The target is acetyl-CoA synthetase from a Candidatus Aenigmatarchaeota archaeon.

Target sequence: MPLYEDLKFLKREGIPVVRFVRVKGESDLKKAKRLGYPLVLKITRGHKTDVGGVVLNITSEGELLKAYRRLKKFGELVAQKQVSGIETIIGVKKDPTFEQVIMFGLGGVFTELLRDVSFRACPISKKEALSMMKEIRASRLLFGFRGRRANIRLLQEVLVKVSKMAVKYDIKEMDINPFIVDEKKGYAVDARIVY

The binder is a 78-residue, three-helix minibinder that starts as: MSKKEQKKVDKKIDKRAKKLGGELGKNVAAAEVALELAEEQLASGKYPFKSPDEARQAIKELKDFLKYLEKEMAEEAQ

The site spans two stretches of the target, Gly108 to Arg115 and Lys134 to Arg146, whose helices and loops mix hydrophobic side chains with several arginines. Every structure and binding outcome here comes from computation, not experiment. Each round mutates the best design so far, called the reference.

## Round 1: Positions 6 and 68

What happens on changing glutamine 6 and tyrosine 68 to phenylalanine?

Prediction: The pair is predicted to boost binding and becomes the reference. In helix 1, Phe6 gives up a hydrogen bond to the backbone of target Leu114 but lies against Leu114 and Arg115, and binder Val9 now reaches Leu114. In helix 3, Phe68 keeps target Phe145 and Arg146 and adds Arg140. Broader packing may explain the gain, though neither mutation is tested alone.

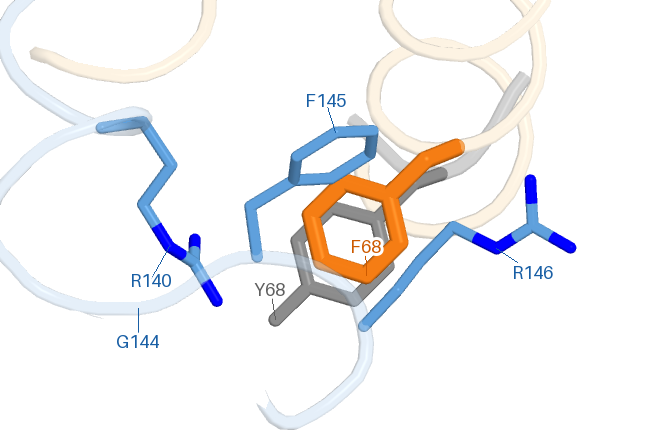
Tyrosine 68 to phenylalanine near target Arg140, Phe145 and Arg146, with the old side chain gray, the new orange and target residues blue. These views use one predicted model apiece and draw its polar contacts as dashes; some don't hold up in repeat predictions, and the text doesn't count them.

## Round 2: Positions 64 and 65

How does the binder respond to changing aspartate 64 and phenylalanine 65 to valine?

Prediction: Binding is predicted to diminish, so the reference stays. In helix 3, Val64 rests on target Arg146, but Val65 loses target Phe110 and Arg140, keeping only Leu141 and Phe145. Valine is probably too short to bridge both stretches of the site.

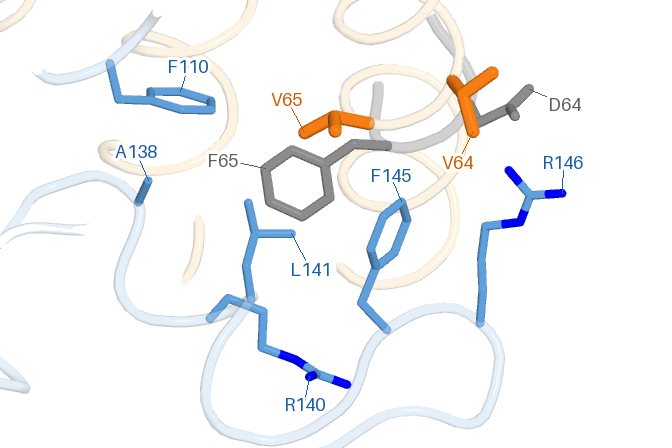
Phenylalanine 65 and aspartate 64 to valine, near target Phe110, Leu141, Phe145 and Arg146.

## Round 3: Positions 37 and 62

What follows from leucine 37 to phenylalanine and leucine 62 to isoleucine?

Prediction: These mutations are predicted to diminish binding and are dropped. Phe37 in helix 2 still meets target Leu113, while Ile62 in helix 3 keeps target Val109 but loses Phe110. Binder Ala34 picks up Phe110, and binder Val33 leaves target Leu114. Both replacements are hydrophobic, suggesting that shape matters too.

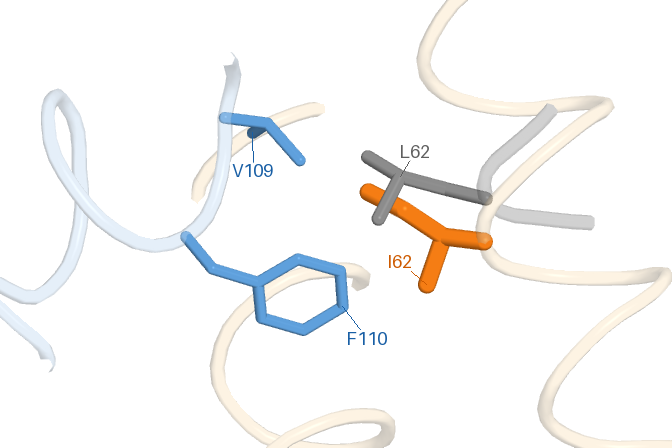
Leucine 62 to isoleucine beside target Val109 and Phe110.

## Round 4: Positions 26 and 41

What about lysine 26 to aspartate and glutamine 41 to tyrosine, both in helix 2?

Prediction: Modelled binding is about the same, and the reference stands. Asp26 trades a hydrogen bond to the backbone of target Lys134 for a salt bridge with Arg137, perhaps an even exchange. Gln41 only grazes target Leu113, and Tyr41 finds no lasting contact.

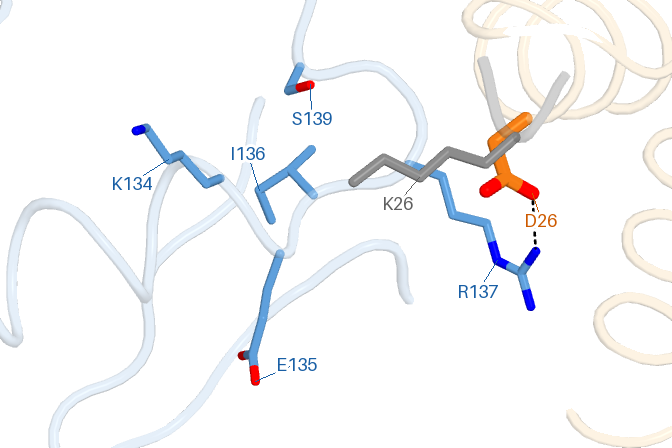
Lysine 26 to aspartate near target Lys134 and Arg137.

## Round 5: Positions 10 and 30

How do aspartate 10 to phenylalanine and alanine 30 to leucine fare?

Prediction: They are predicted to diminish binding greatly and are discarded. In the reference, Asp10 in helix 1 forms a salt bridge with target Arg137, and Ala30 in helix 2 sits against that arginine. The variant cannot be placed reliably, so lost charge pairing and crowding are only possible causes.

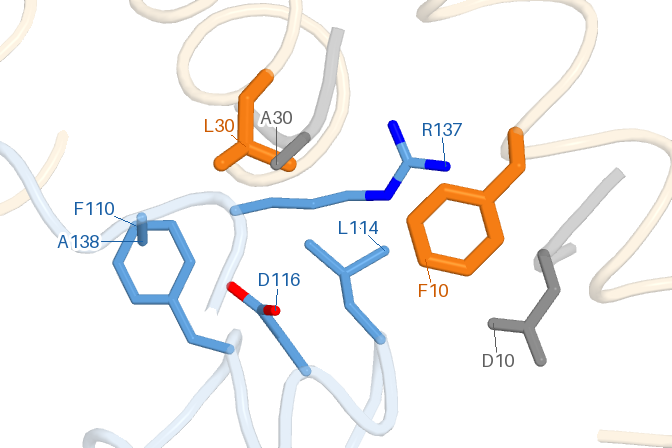
Alanine 30 to leucine and aspartate 10 to phenylalanine, near target Leu114 and Arg137.

## Round 6: Positions 34 and 72

What comes of alanine 34 to glutamate and glutamate 72 to aspartate?

Prediction: Predicted binding diminishes sharply, leaving the reference in place. No dependable bound structure emerges. Glutamate may force a charge against target Leu114, where Ala34 of helix 2 rests, while the shorter Asp72 in helix 3 may miss the salt bridge to target Arg140.

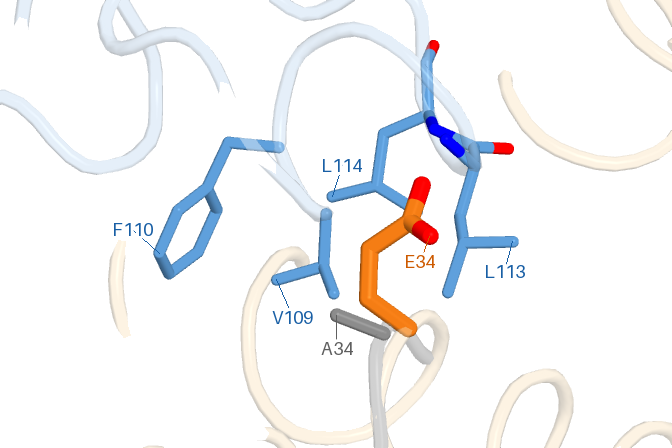
Alanine 34 to glutamate, laid onto the earlier design's pose, near target Phe110, Leu113 and Leu114.

## Round 7: Positions 6, 27 and 39

What is the effect of phenylalanine 6 to arginine, asparagine 27 to glutamine and glutamate 39 to glutamine?

Prediction: The trio is predicted to diminish binding greatly and is dropped. Its placement is uncertain. In the reference, Asn27 of helix 2 hydrogen-bonds to the backbone of target Arg137, Ser139 and Arg140, a fit that longer glutamine could upset. Arg6 might also repel target Arg115, whereas binder Glu39 has no stable contact to lose.

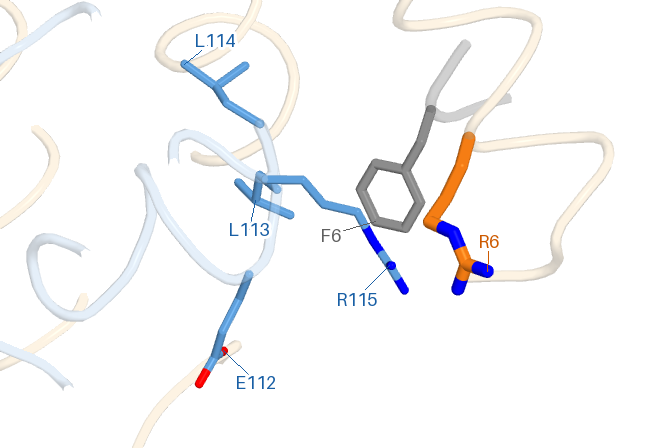
Phenylalanine 6 to arginine near target Leu114 and Arg115.

## Round 8: Positions 50, 51 and 61

What about lysine 50 to methionine, serine 51 to threonine and glutamate 61 to phenylalanine?

Prediction: Together they are predicted to boost binding, and all are carried forward. In helix 3, Glu61 has no lasting contact, but Phe61 meets target Phe110, Leu141 and Phe145. In the binder's loop, position 50 moves from target Thr49 to Leu113, while Thr51 stays unengaged. Covering the hydrophobic cluster with a ring plausibly helps, though its share is not isolated.

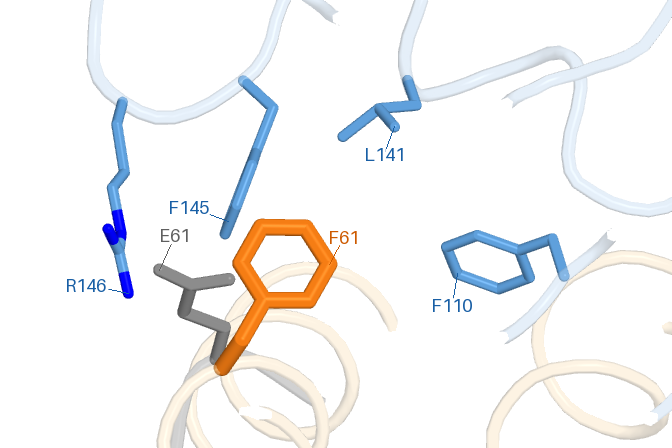
Glutamate 61 to phenylalanine beside target Phe110, Leu141 and Phe145.

## Round 9: Positions 30 and 68

Where do alanine 30 to valine and phenylalanine 68 to leucine lead?

Prediction: Binding is predicted to diminish steeply, and neither is kept. The variant has no trustworthy pose. Valine may crowd target Arg137, echoing round 5, or leucine may poorly replace the ring lying against target Arg140 and Phe145.

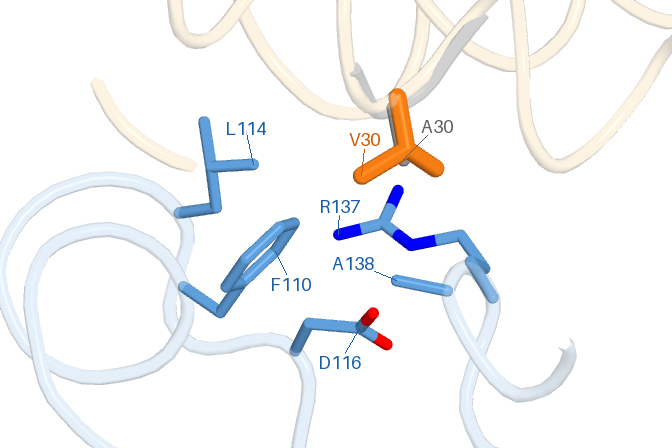
Alanine 30 to valine near target Leu114 and Arg137.

## Round 10: Positions 48 and 67

How do proline 48 to threonine and lysine 67 to glutamate fare?

Prediction: A boost in binding is predicted, making this the reference. Unlike the unengaged lysine, Glu67 in helix 3 forms a salt bridge with target Arg146. Thr48 only brushes target Leu113, but in the same loop Phe49 gains target Gly108 and Val109 while Met50 loses Leu113. Charge pairing, loop repositioning or both could be responsible.

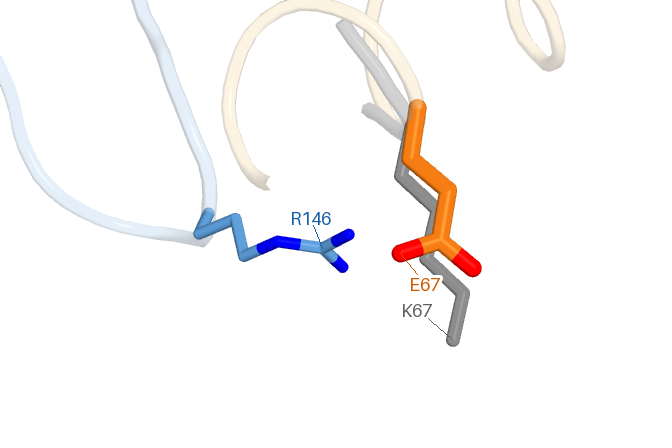
Lysine 67 to glutamate beside target Arg146.

## Round 11: Positions 6 and 68

What follows from phenylalanine 6 to arginine and phenylalanine 68 to tyrosine?

Prediction: This pair is predicted to diminish binding greatly and is set aside. Tyr68 keeps its packing and adds a hydrogen bond to target Arg140. Arg6, however, loses target Leu114 and puts positive charge beside Arg115, while binder Met1 and Val9 lose their contacts. Position 6 seems the likelier cause.

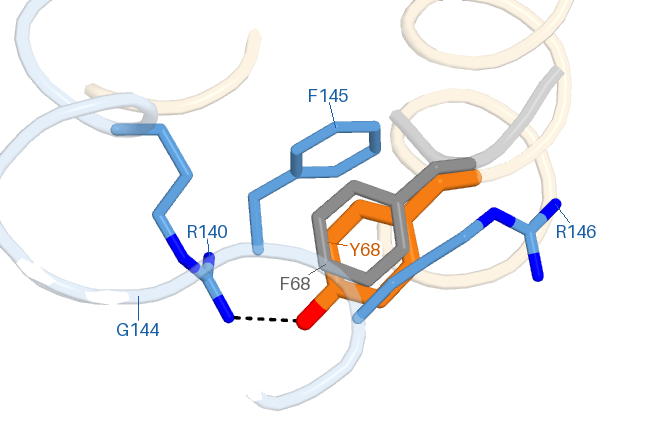
Phenylalanine 68 to tyrosine near target Arg140, Phe145 and Arg146.

## Round 12: Positions 27 and 58

What happens with asparagine 27 to glutamate and alanine 58 to tyrosine?

Prediction: Computed binding diminishes sharply, so the reference holds. The bound arrangement is unresolved. Glutamate lacks the side-chain hydrogen-bond donor that Asn27 can offer the target backbone, and tyrosine may be too bulky where Ala58 of helix 3 skims target Val109.

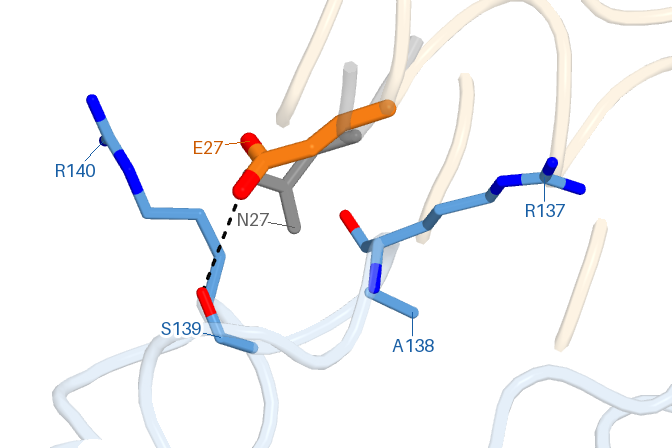
Asparagine 27 to glutamate near target Arg137, Ser139 and Arg140.

## Round 13: Positions 24, 61 and 62

What comes of leucine 24 to methionine, phenylalanine 61 to methionine and leucine 62 to aspartate?

Prediction: The set is predicted to diminish binding greatly and is rejected. No reliable complex shows why. Asp62 would bring charge to target Val109 and Phe110, which is probably costly, and Met61 removes a ring from the hydrophobic cluster. Leu24 of helix 2 has only a marginal contact with target Arg140 to lose.

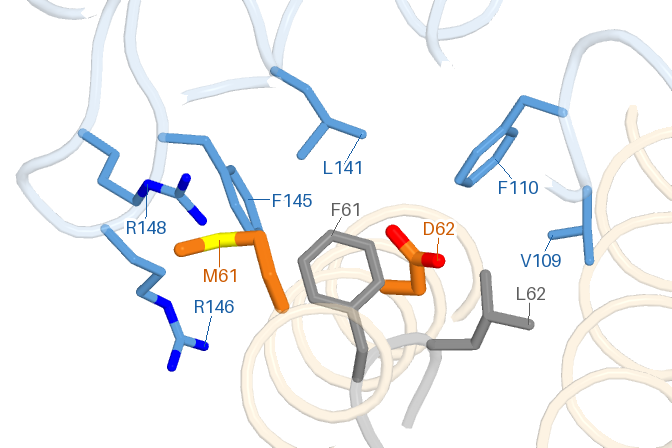
Phenylalanine 61 to methionine and leucine 62 to aspartate, near target Val109, Phe110, Leu141 and Phe145.

## Round 14: Positions 6 and 41

How does the binder respond to phenylalanine 6 to methionine and glutamine 41 to glutamate?

Prediction: Greatly diminished binding is predicted, and the reference stays. Met6 still touches target Leu114 and Arg115, while Glu41 gives up a faint contact with Leu113. Binder Met1, Val9 and Phe49 lose target Leu113, Leu114 and Gly108, respectively, though Met50 regains Leu113. The ring may support nearby packing, but these shifts do not fully explain so large a drop.

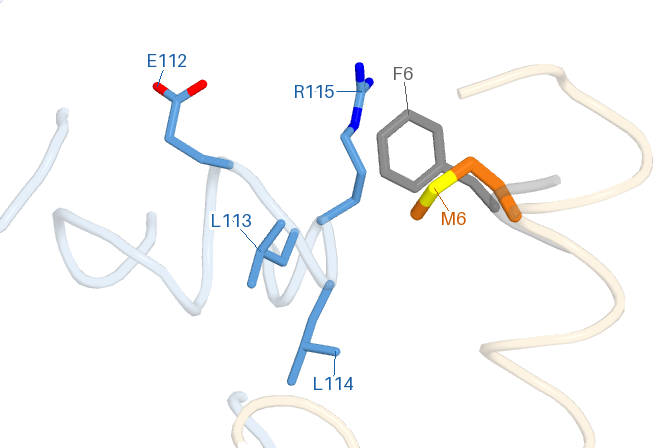
Phenylalanine 6 to methionine near target Leu114 and Arg115.

## Round 15: Positions 14 and 26

What is the effect of aspartate 14 to asparagine and lysine 26 to serine?

Prediction: Predicted binding is essentially unchanged, and neither is adopted. Asn14 in helix 1 replaces a salt bridge to target Arg137 with a hydrogen bond. Ser26 still touches Arg137 but loses the hydrogen bonds to the backbone of target Lys134 and Ile136. Both positions appear tolerant.

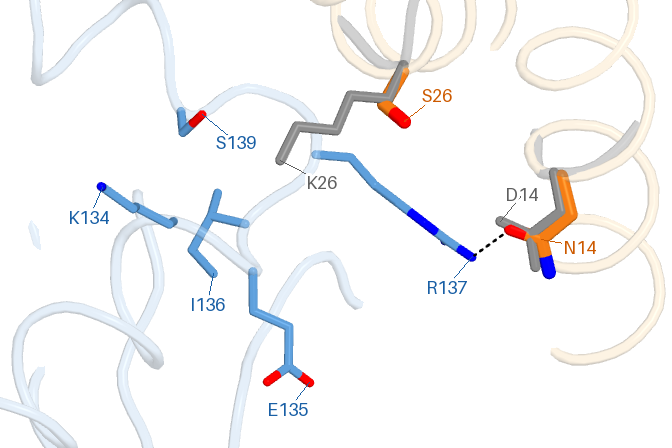
Lysine 26 to serine and aspartate 14 to asparagine, near target Lys134, Ile136 and Arg137.

## What the target wants

The best design comes from round 10 and is predicted to bind far better than the start. It combines Phe6, Thr48, Met50, Thr51, Phe61, Glu67 and Phe68.

Final sequence: MSKKEFKKVDKKIDKRAKKLGGELGKNVAAAEVALELAEEQLASGKYTFMTPDEARQAIKFLKDFLEFLEKEMAEEAQ

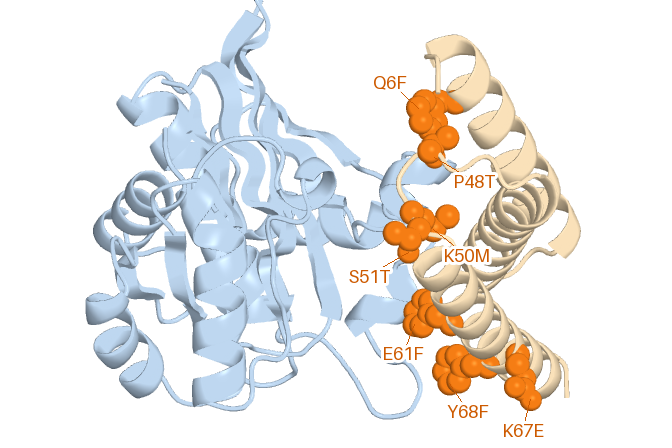
The final complex, with the target pale blue, the binder pale orange and side chains that differ from the start as orange spheres.

The predictions favor a hydrophobic center bordered by acidic residues, although grouped mutations leave individual roles inferred. Phenylalanines at binder positions 61, 65 and 68 together cover target Phe110, Leu141 and Phe145, with Leu62 against target Val109 and Phe110. Binder Phe6, Val9, Val33, Leu37 and Phe49 cover the patch around target Leu113 and Leu114. At the edges, binder Asp10 and Asp14 pair with target Arg137, Glu72 with Arg140, and Asp64 and Glu67 with Arg146.

They also favor asparagine at binder position 27 to bond with the target backbone and small alanines at 30 and 34, while 14 and 26 accept other polar residues. They argue against replacing Phe6, especially with a positive charge, lengthening Asn27, enlarging Ala30, shrinking the helix 3 phenylalanines, or placing acids at 34 and 62, which face hydrophobic target residues.